# Shaping a minibinder against a PadR family regulator

The surface that this binder covered had two parts. On one side, helices presented tyrosines and an arginine; on the other, strands and a glycine-rich loop offered a tryptophan, a methionine, a proline and more arginines. Our target was a PadR family transcriptional regulator from an Aquificota bacterium.

The target sequence: MEVTVGPHGWGYGGGWGKRGEWMALWVLVMVAEGPVHGYEILTRLREAGIPLNPGTLYRTLRTLEAQGLVESRWVMCGGPARRLYRITPQGWAHLRELRDLLQEQKRALEEVMERINKLG

The starting design, a minibinder of 93 residues: EEEEEEEEEEIEELLDLEDEFTFLFDVIFHFIEKNPGKAAKKLSKEARGLLEEILKAEETASVSELIKLYKKFIKELKKLFADFLKEVKKENQ

The binder's first helix ran past the target's R62, Y58 and Y39 and reached W74 and the loop around P80. Its second helix lay against that same tryptophan and loop. Each candidate was made from the best design up to that point, which we will call the current lead, and compared with it. All structures and effects on binding came from computer models of the complex, and none was measured.

## 1. L51->I

The first candidate changed L51->I in the binder's second helix, and predicted binding was weaker. The leucine had rested against the target's W74 and M76. With isoleucine, the model could not place the binder reliably, so there were no new contacts to inspect. Branching close to the backbone may have suited this spot poorly.

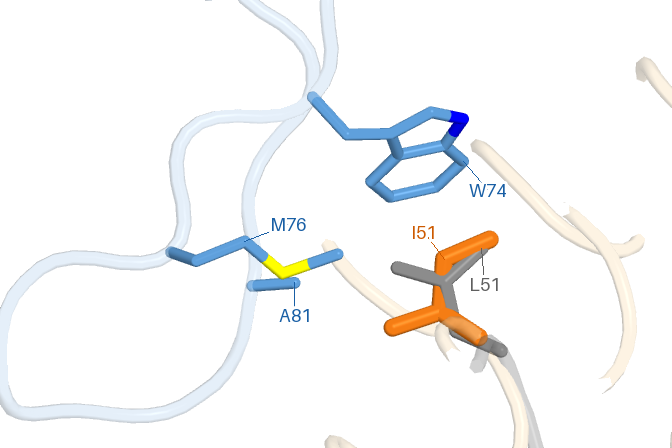
The change L51->I, with the old side chain in gray, the new one in orange, and the target's W74, M76 and A81 in blue. Dashes in these pictures mark polar contacts in a single prediction; only those that persist from model to model count as bonds in the text.

## 2. D26->N

With D26->N in the first helix, the design was far less likely to bind, by the model. The aspartate had lain against the target's Y39 and hydrogen-bonded to Y58 and the backbone of G38; the variant had no dependable pose. Asparagine is about the same size, which suggested that the negative charge, or the carboxylate's ability to accept hydrogen bonds, mattered here.

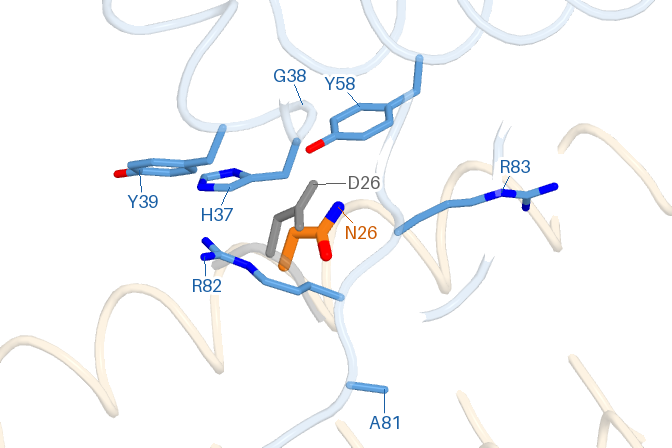
D26->N laid onto the earlier design's pose, near the target's G38, Y39, Y58 and R82.

## 3. F25->M

F25->M, also in the first helix, was predicted to stabilize the complex, and this candidate became the current lead. Phenylalanine had touched the target's W74 and A81, while methionine kept only W74. The contacts did not explain the gain, though a flexible side chain may have settled more easily beside the tryptophan than a rigid ring.

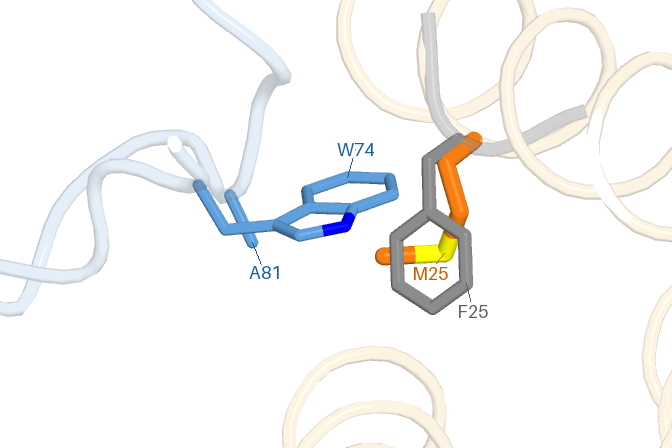
F25->M beside the target's W74 and A81.

## 4. T22->I

Changing T22->I in the first helix made predicted binding stronger, and the isoleucine was carried forward. Both side chains sat among the target's Y58, W74 and R83, but a larger one with no hydroxyl probably suited those aromatic rings better. Elsewhere, the binder's I32 and S44 gained contact with the target's P80, while F23, F29 and E33 lost their respective links to the target's L42, A81 and R82.

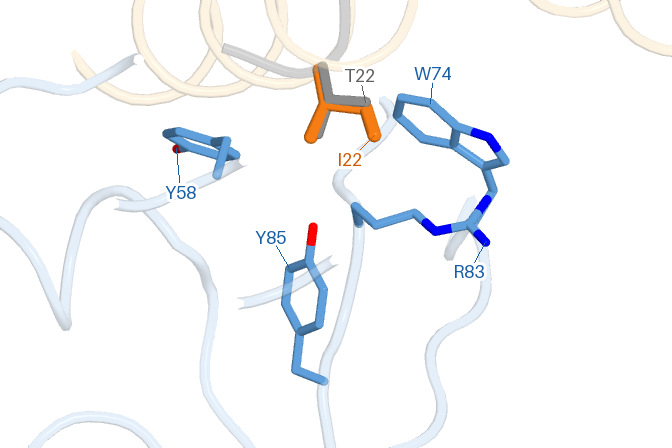
T22->I among the target's Y58, W74, R83 and Y85.

## 5. I22->A

At the same position, I22->A was expected to give a far weaker binder. Isoleucine had reached the target's Y58, W74 and R83, whereas the alanine variant could not be positioned with any certainty. A lone methyl group presumably left that space underfilled, and I22 stayed.

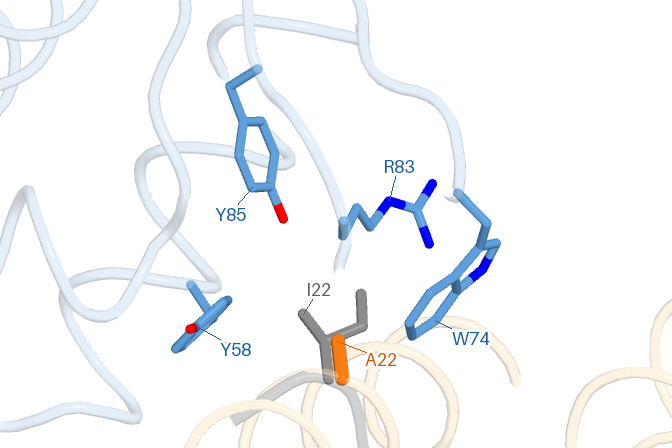
I22->A with the target's Y58, W74, R83 and Y85.

## 6. F23->K and S44->N

Together, F23->K in the first helix and S44->N in the second were predicted to destabilize the complex. Lysine retained the phenylalanine's contacts with the target's P54 and Y58, and asparagine, like serine, touched the target's P80. The binder even added contact from D26 to the target's Y58, and a hydrogen bond from R48 to the target's M76 backbone. Putting a charge on a nonpolar patch may have been costly, but neither change was tested alone.

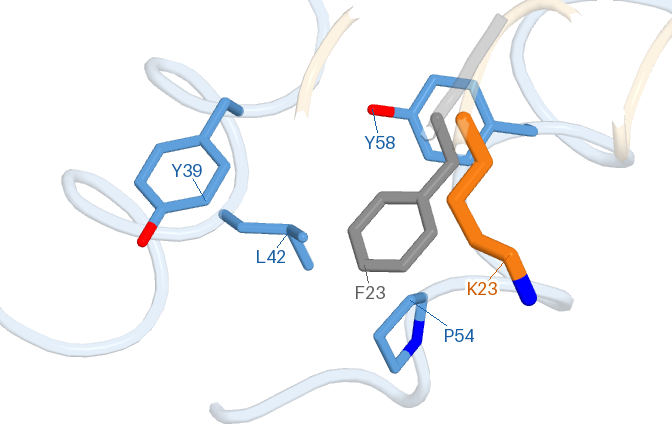
F23->K near the target's Y39, L42, P54 and Y58.

## 7. L15->Y

L15->Y, earlier in the first helix, left predicted binding about the same, so the current lead stood. Tyrosine leaned on the target's R62 as leucine had. A salt bridge to that arginine passed from the binder's D16 to its E18, apparently an even trade.

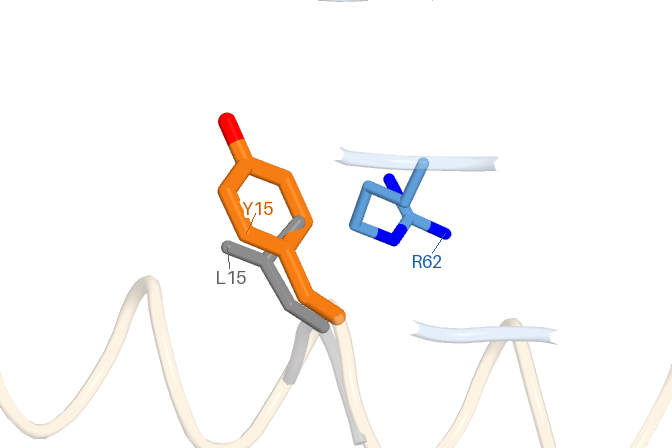
L15->Y next to the target's R62.

## 8. L15->V

The candidate with L15->V was less likely to bind, by the model. Valine still touched the target's R62, and the binder's F23 gained contact with the target's L42. The salt bridge again moved from the binder's D16 to E18, but since tyrosine had done that without penalty, valine's shorter reach or poorer fit to a helix seemed a likelier cause.

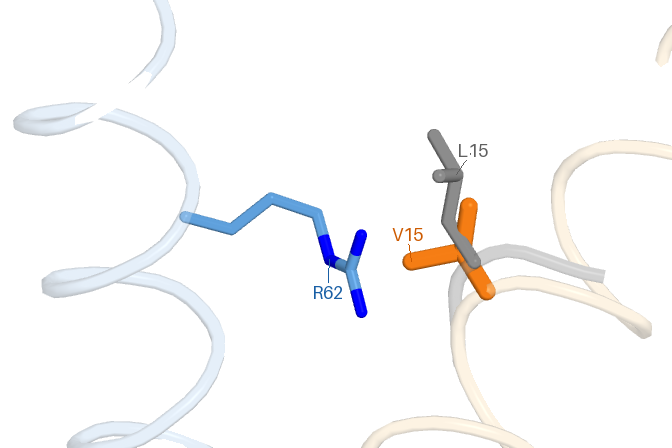
L15->V next to the target's R62.

## 9. R48->N and L51->F

R48->N and L51->F, both in the second helix, gave what was expected to be a stronger binder, and it became the current lead. Arginine had hydrogen-bonded to the backbone of the target's G79. Asparagine kept that bond, added another to the A81 backbone, and nestled against M76 and P80 in the same loop. Phenylalanine retained leucine's contacts with the target's W74 and M76 and also reached A81.

Around them, the binder's M25 and I28 met the target's P80 and its F23 met the target's L42, although its L55 left the tryptophan. A closer fit around the loop plausibly explained the gain, with the credit belonging to the pair.

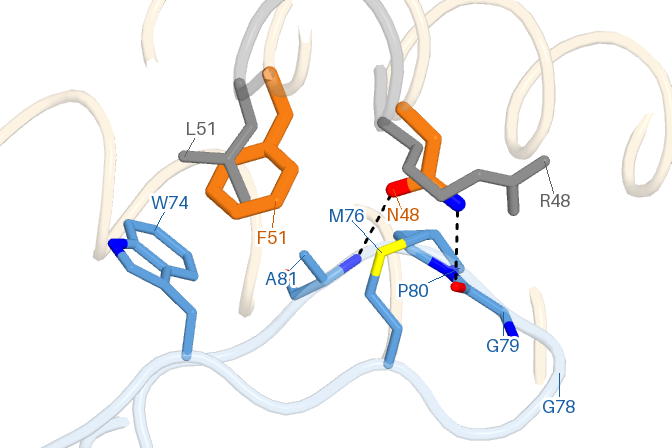
R48->N and L51->F along the target's W74, M76, G79, P80 and A81.

## 10. I22->Y and N48->S

When I22->Y was combined with N48->S, predicted binding was far weaker. No trustworthy pose emerged to compare with the old contacts. Tyrosine may have crowded the space among the target's Y58, W74 and R83, and serine may have been too short to reproduce asparagine's hydrogen bonds to the loop. Either or both could have been responsible.

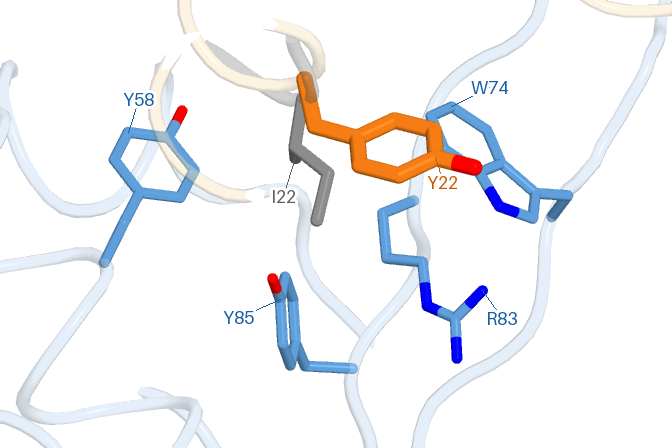
I22->Y laid onto the earlier design's pose, among the target's Y58, W74, R83 and Y85.

## 11. F23->I and F29->I

The first-helix changes F23->I and F29->I were predicted to destabilize the complex greatly. Position 23 kept the target's P54 and Y58 but lost L42, and position 29 kept the target's P80 and R82 but lost G79. The binder's D19 and I28 also lost their packing against the target's R62 and P80, respectively, while its E33 gained a salt bridge to R82. The isoleucines seemed to cover less surface than the rings had, though their separate costs were unknown.

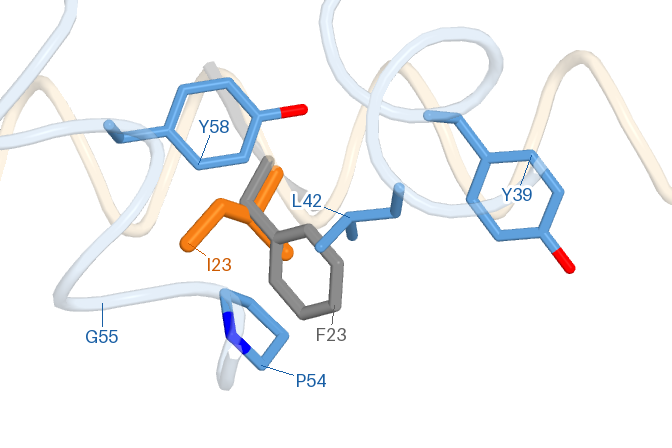
F23->I near the target's Y39, L42, P54 and Y58.

## 12. E52->L

E52->L in the second helix made no appreciable difference to predicted binding and was not kept. Glutamate and leucine each only grazed the target's M76. At this edge of the interface, there was probably too little contact for the difference in chemistry to count.

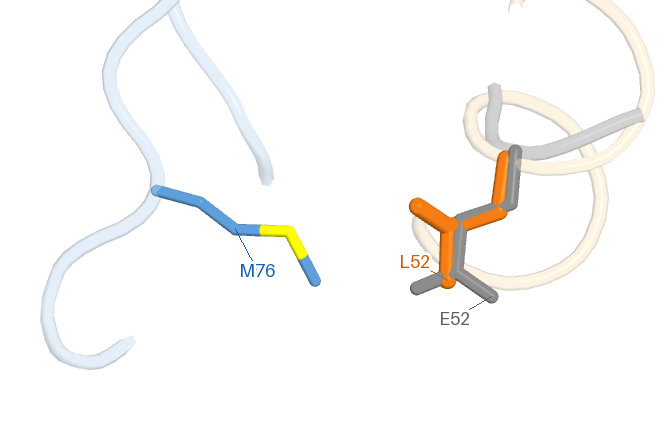
E52->L beside the target's M76.

## 13. F23->Y and H30->V

With F23->Y and H30->V in the first helix, the candidate was more likely to bind, by the model, and took over as the current lead. Tyrosine covered the target's L42, P54 and Y58 just as phenylalanine had, and valine replaced histidine against the target's Y39. These unchanged partners left the gain unexplained. A small nonpolar neighbor might have suited Y39, or the added hydroxyl might have helped.

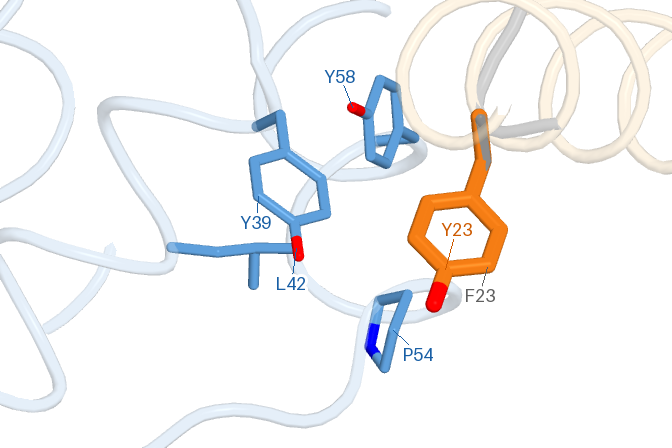
F23->Y with the target's Y39, L42, P54 and Y58.

## 14. L15->H and V30->F

A candidate carrying L15->H and V30->F was expected to be a much weaker binder. Leucine had lain against the target's R62 and valine against its Y39, but the model found no convincing arrangement for the variant. Histidine may have been a poor partner for the arginine, or phenylalanine, bulkier than either earlier residue at position 30, may have crowded the tyrosine.

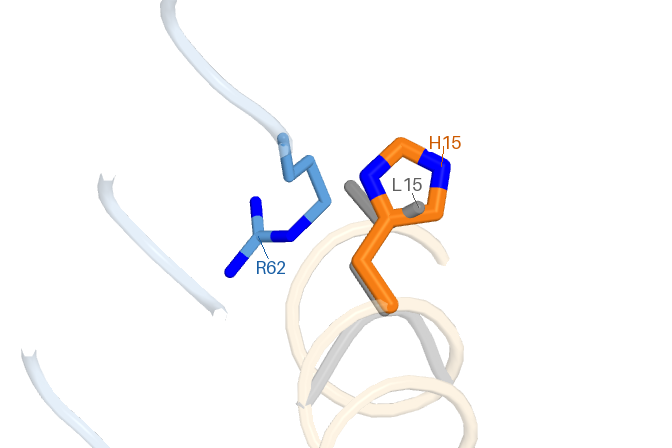
L15->H laid onto the earlier design's pose, beside the target's R62.

## 15. I22->Y and F31->A

I22->Y returned, now with F31->A in the same helix, and predicted binding was far weaker. Tyrosine met the target's Y58, W74 and R83, as isoleucine had. Phenylalanine had only brushed the target's Y39, and alanine made no consistent contact, so the contacts explained little. That both candidates with Y22 fared badly hinted at a size limit, although removing F31 could also have disturbed the binder's own fold.

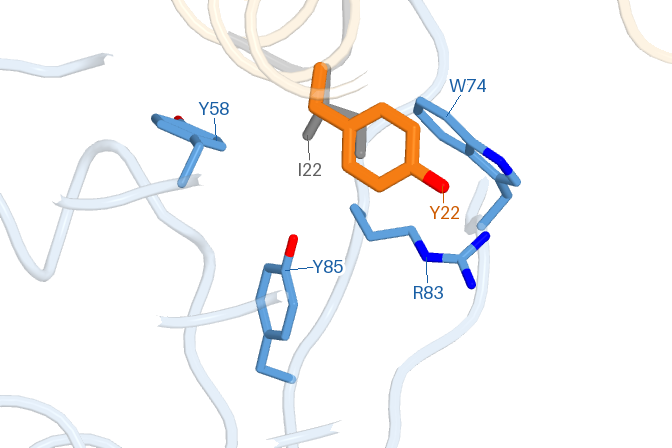
I22->Y among the target's Y58, W74, R83 and Y85.

## 16. D26->F

D26->F was predicted to destabilize the complex severely. In the current lead, the aspartate touched the target's Y39, hydrogen-bonded to its backbone and to Y58, and formed a salt bridge with R82. The variant yielded no reliable placement. A phenyl ring could supply none of those polar bonds, and alongside the asparagine result, this pointed to a need for the carboxylate.

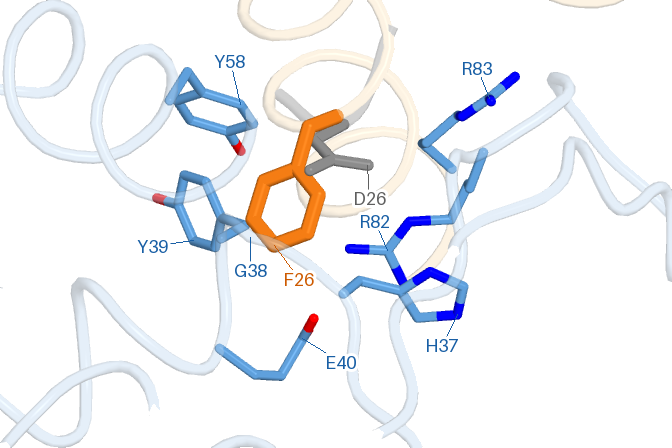
D26->F laid onto the earlier design's pose, near the target's G38, Y39, Y58 and R82.

## 17. N48->D

N48->D left the design far less likely to bind, by the model. Asparagine had hydrogen-bonded to the backbone of the target's G79 and A81; with aspartate, the binder's position was uncertain. Asparagine, like the original arginine, can donate hydrogen bonds to backbone carbonyls. Aspartate's charged side chain cannot, and it probably sat unfavorably against the loop.

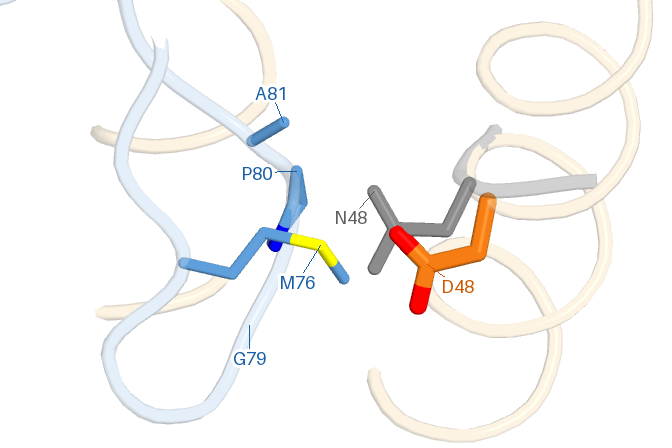
N48->D beside the target's M76, G79, P80 and A81.

## The resulting design and the target's preferences

The best design overall was candidate 13, which carried T22->I, F23->Y, F25->M, H30->V, R48->N and L51->F. Its predicted binding was far stronger than that of the starting design, and its interface was modelled with confidence.

Its sequence: EEEEEEEEEEIEELLDLEDEFIYLMDVIFVFIEKNPGKAAKKLSKEANGLFEEILKAEETASVSELIKLYKKFIKELKKLFADFLKEVKKENQ

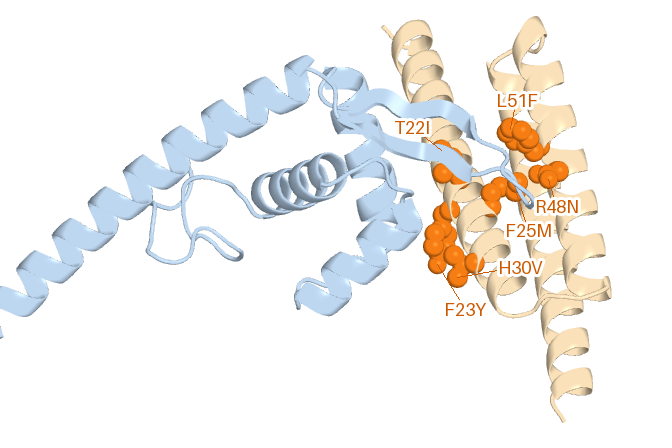
The whole final complex, with the target in pale blue, the binder in pale orange, and side chains that differ from the start as orange spheres.

So what did this target want? The predictions favored two polar anchors on the binder: an aspartate at 26, facing the target's Y39 backbone, Y58 and R82, and an asparagine at 48, facing the backbone of its G79 and A81. Swapping acid and amide was heavily penalized at both, despite their similar shapes.

Around those anchors, the predictions favored well-fitted, largely nonpolar side chains. Isoleucine at 22 and methionine at 25 each helped alone. Phenylalanine at 51, against the target's W74, and tyrosine at 23 and valine at 30, against its helices, were favored as members of pairs. The best design also kept F29 on the target's loop, and L15, D16 and D19 around the target's R62.

The predictions argued against valine at 15, alanine at 22, isoleucine at 51, losing the carboxylate at 26 and introducing one at 48. Less certainly, because those changes came in pairs, they also discouraged large rings at 22 and 30, histidine at 15, serine at 48, and giving up the aromatic side chains at 23 and 29.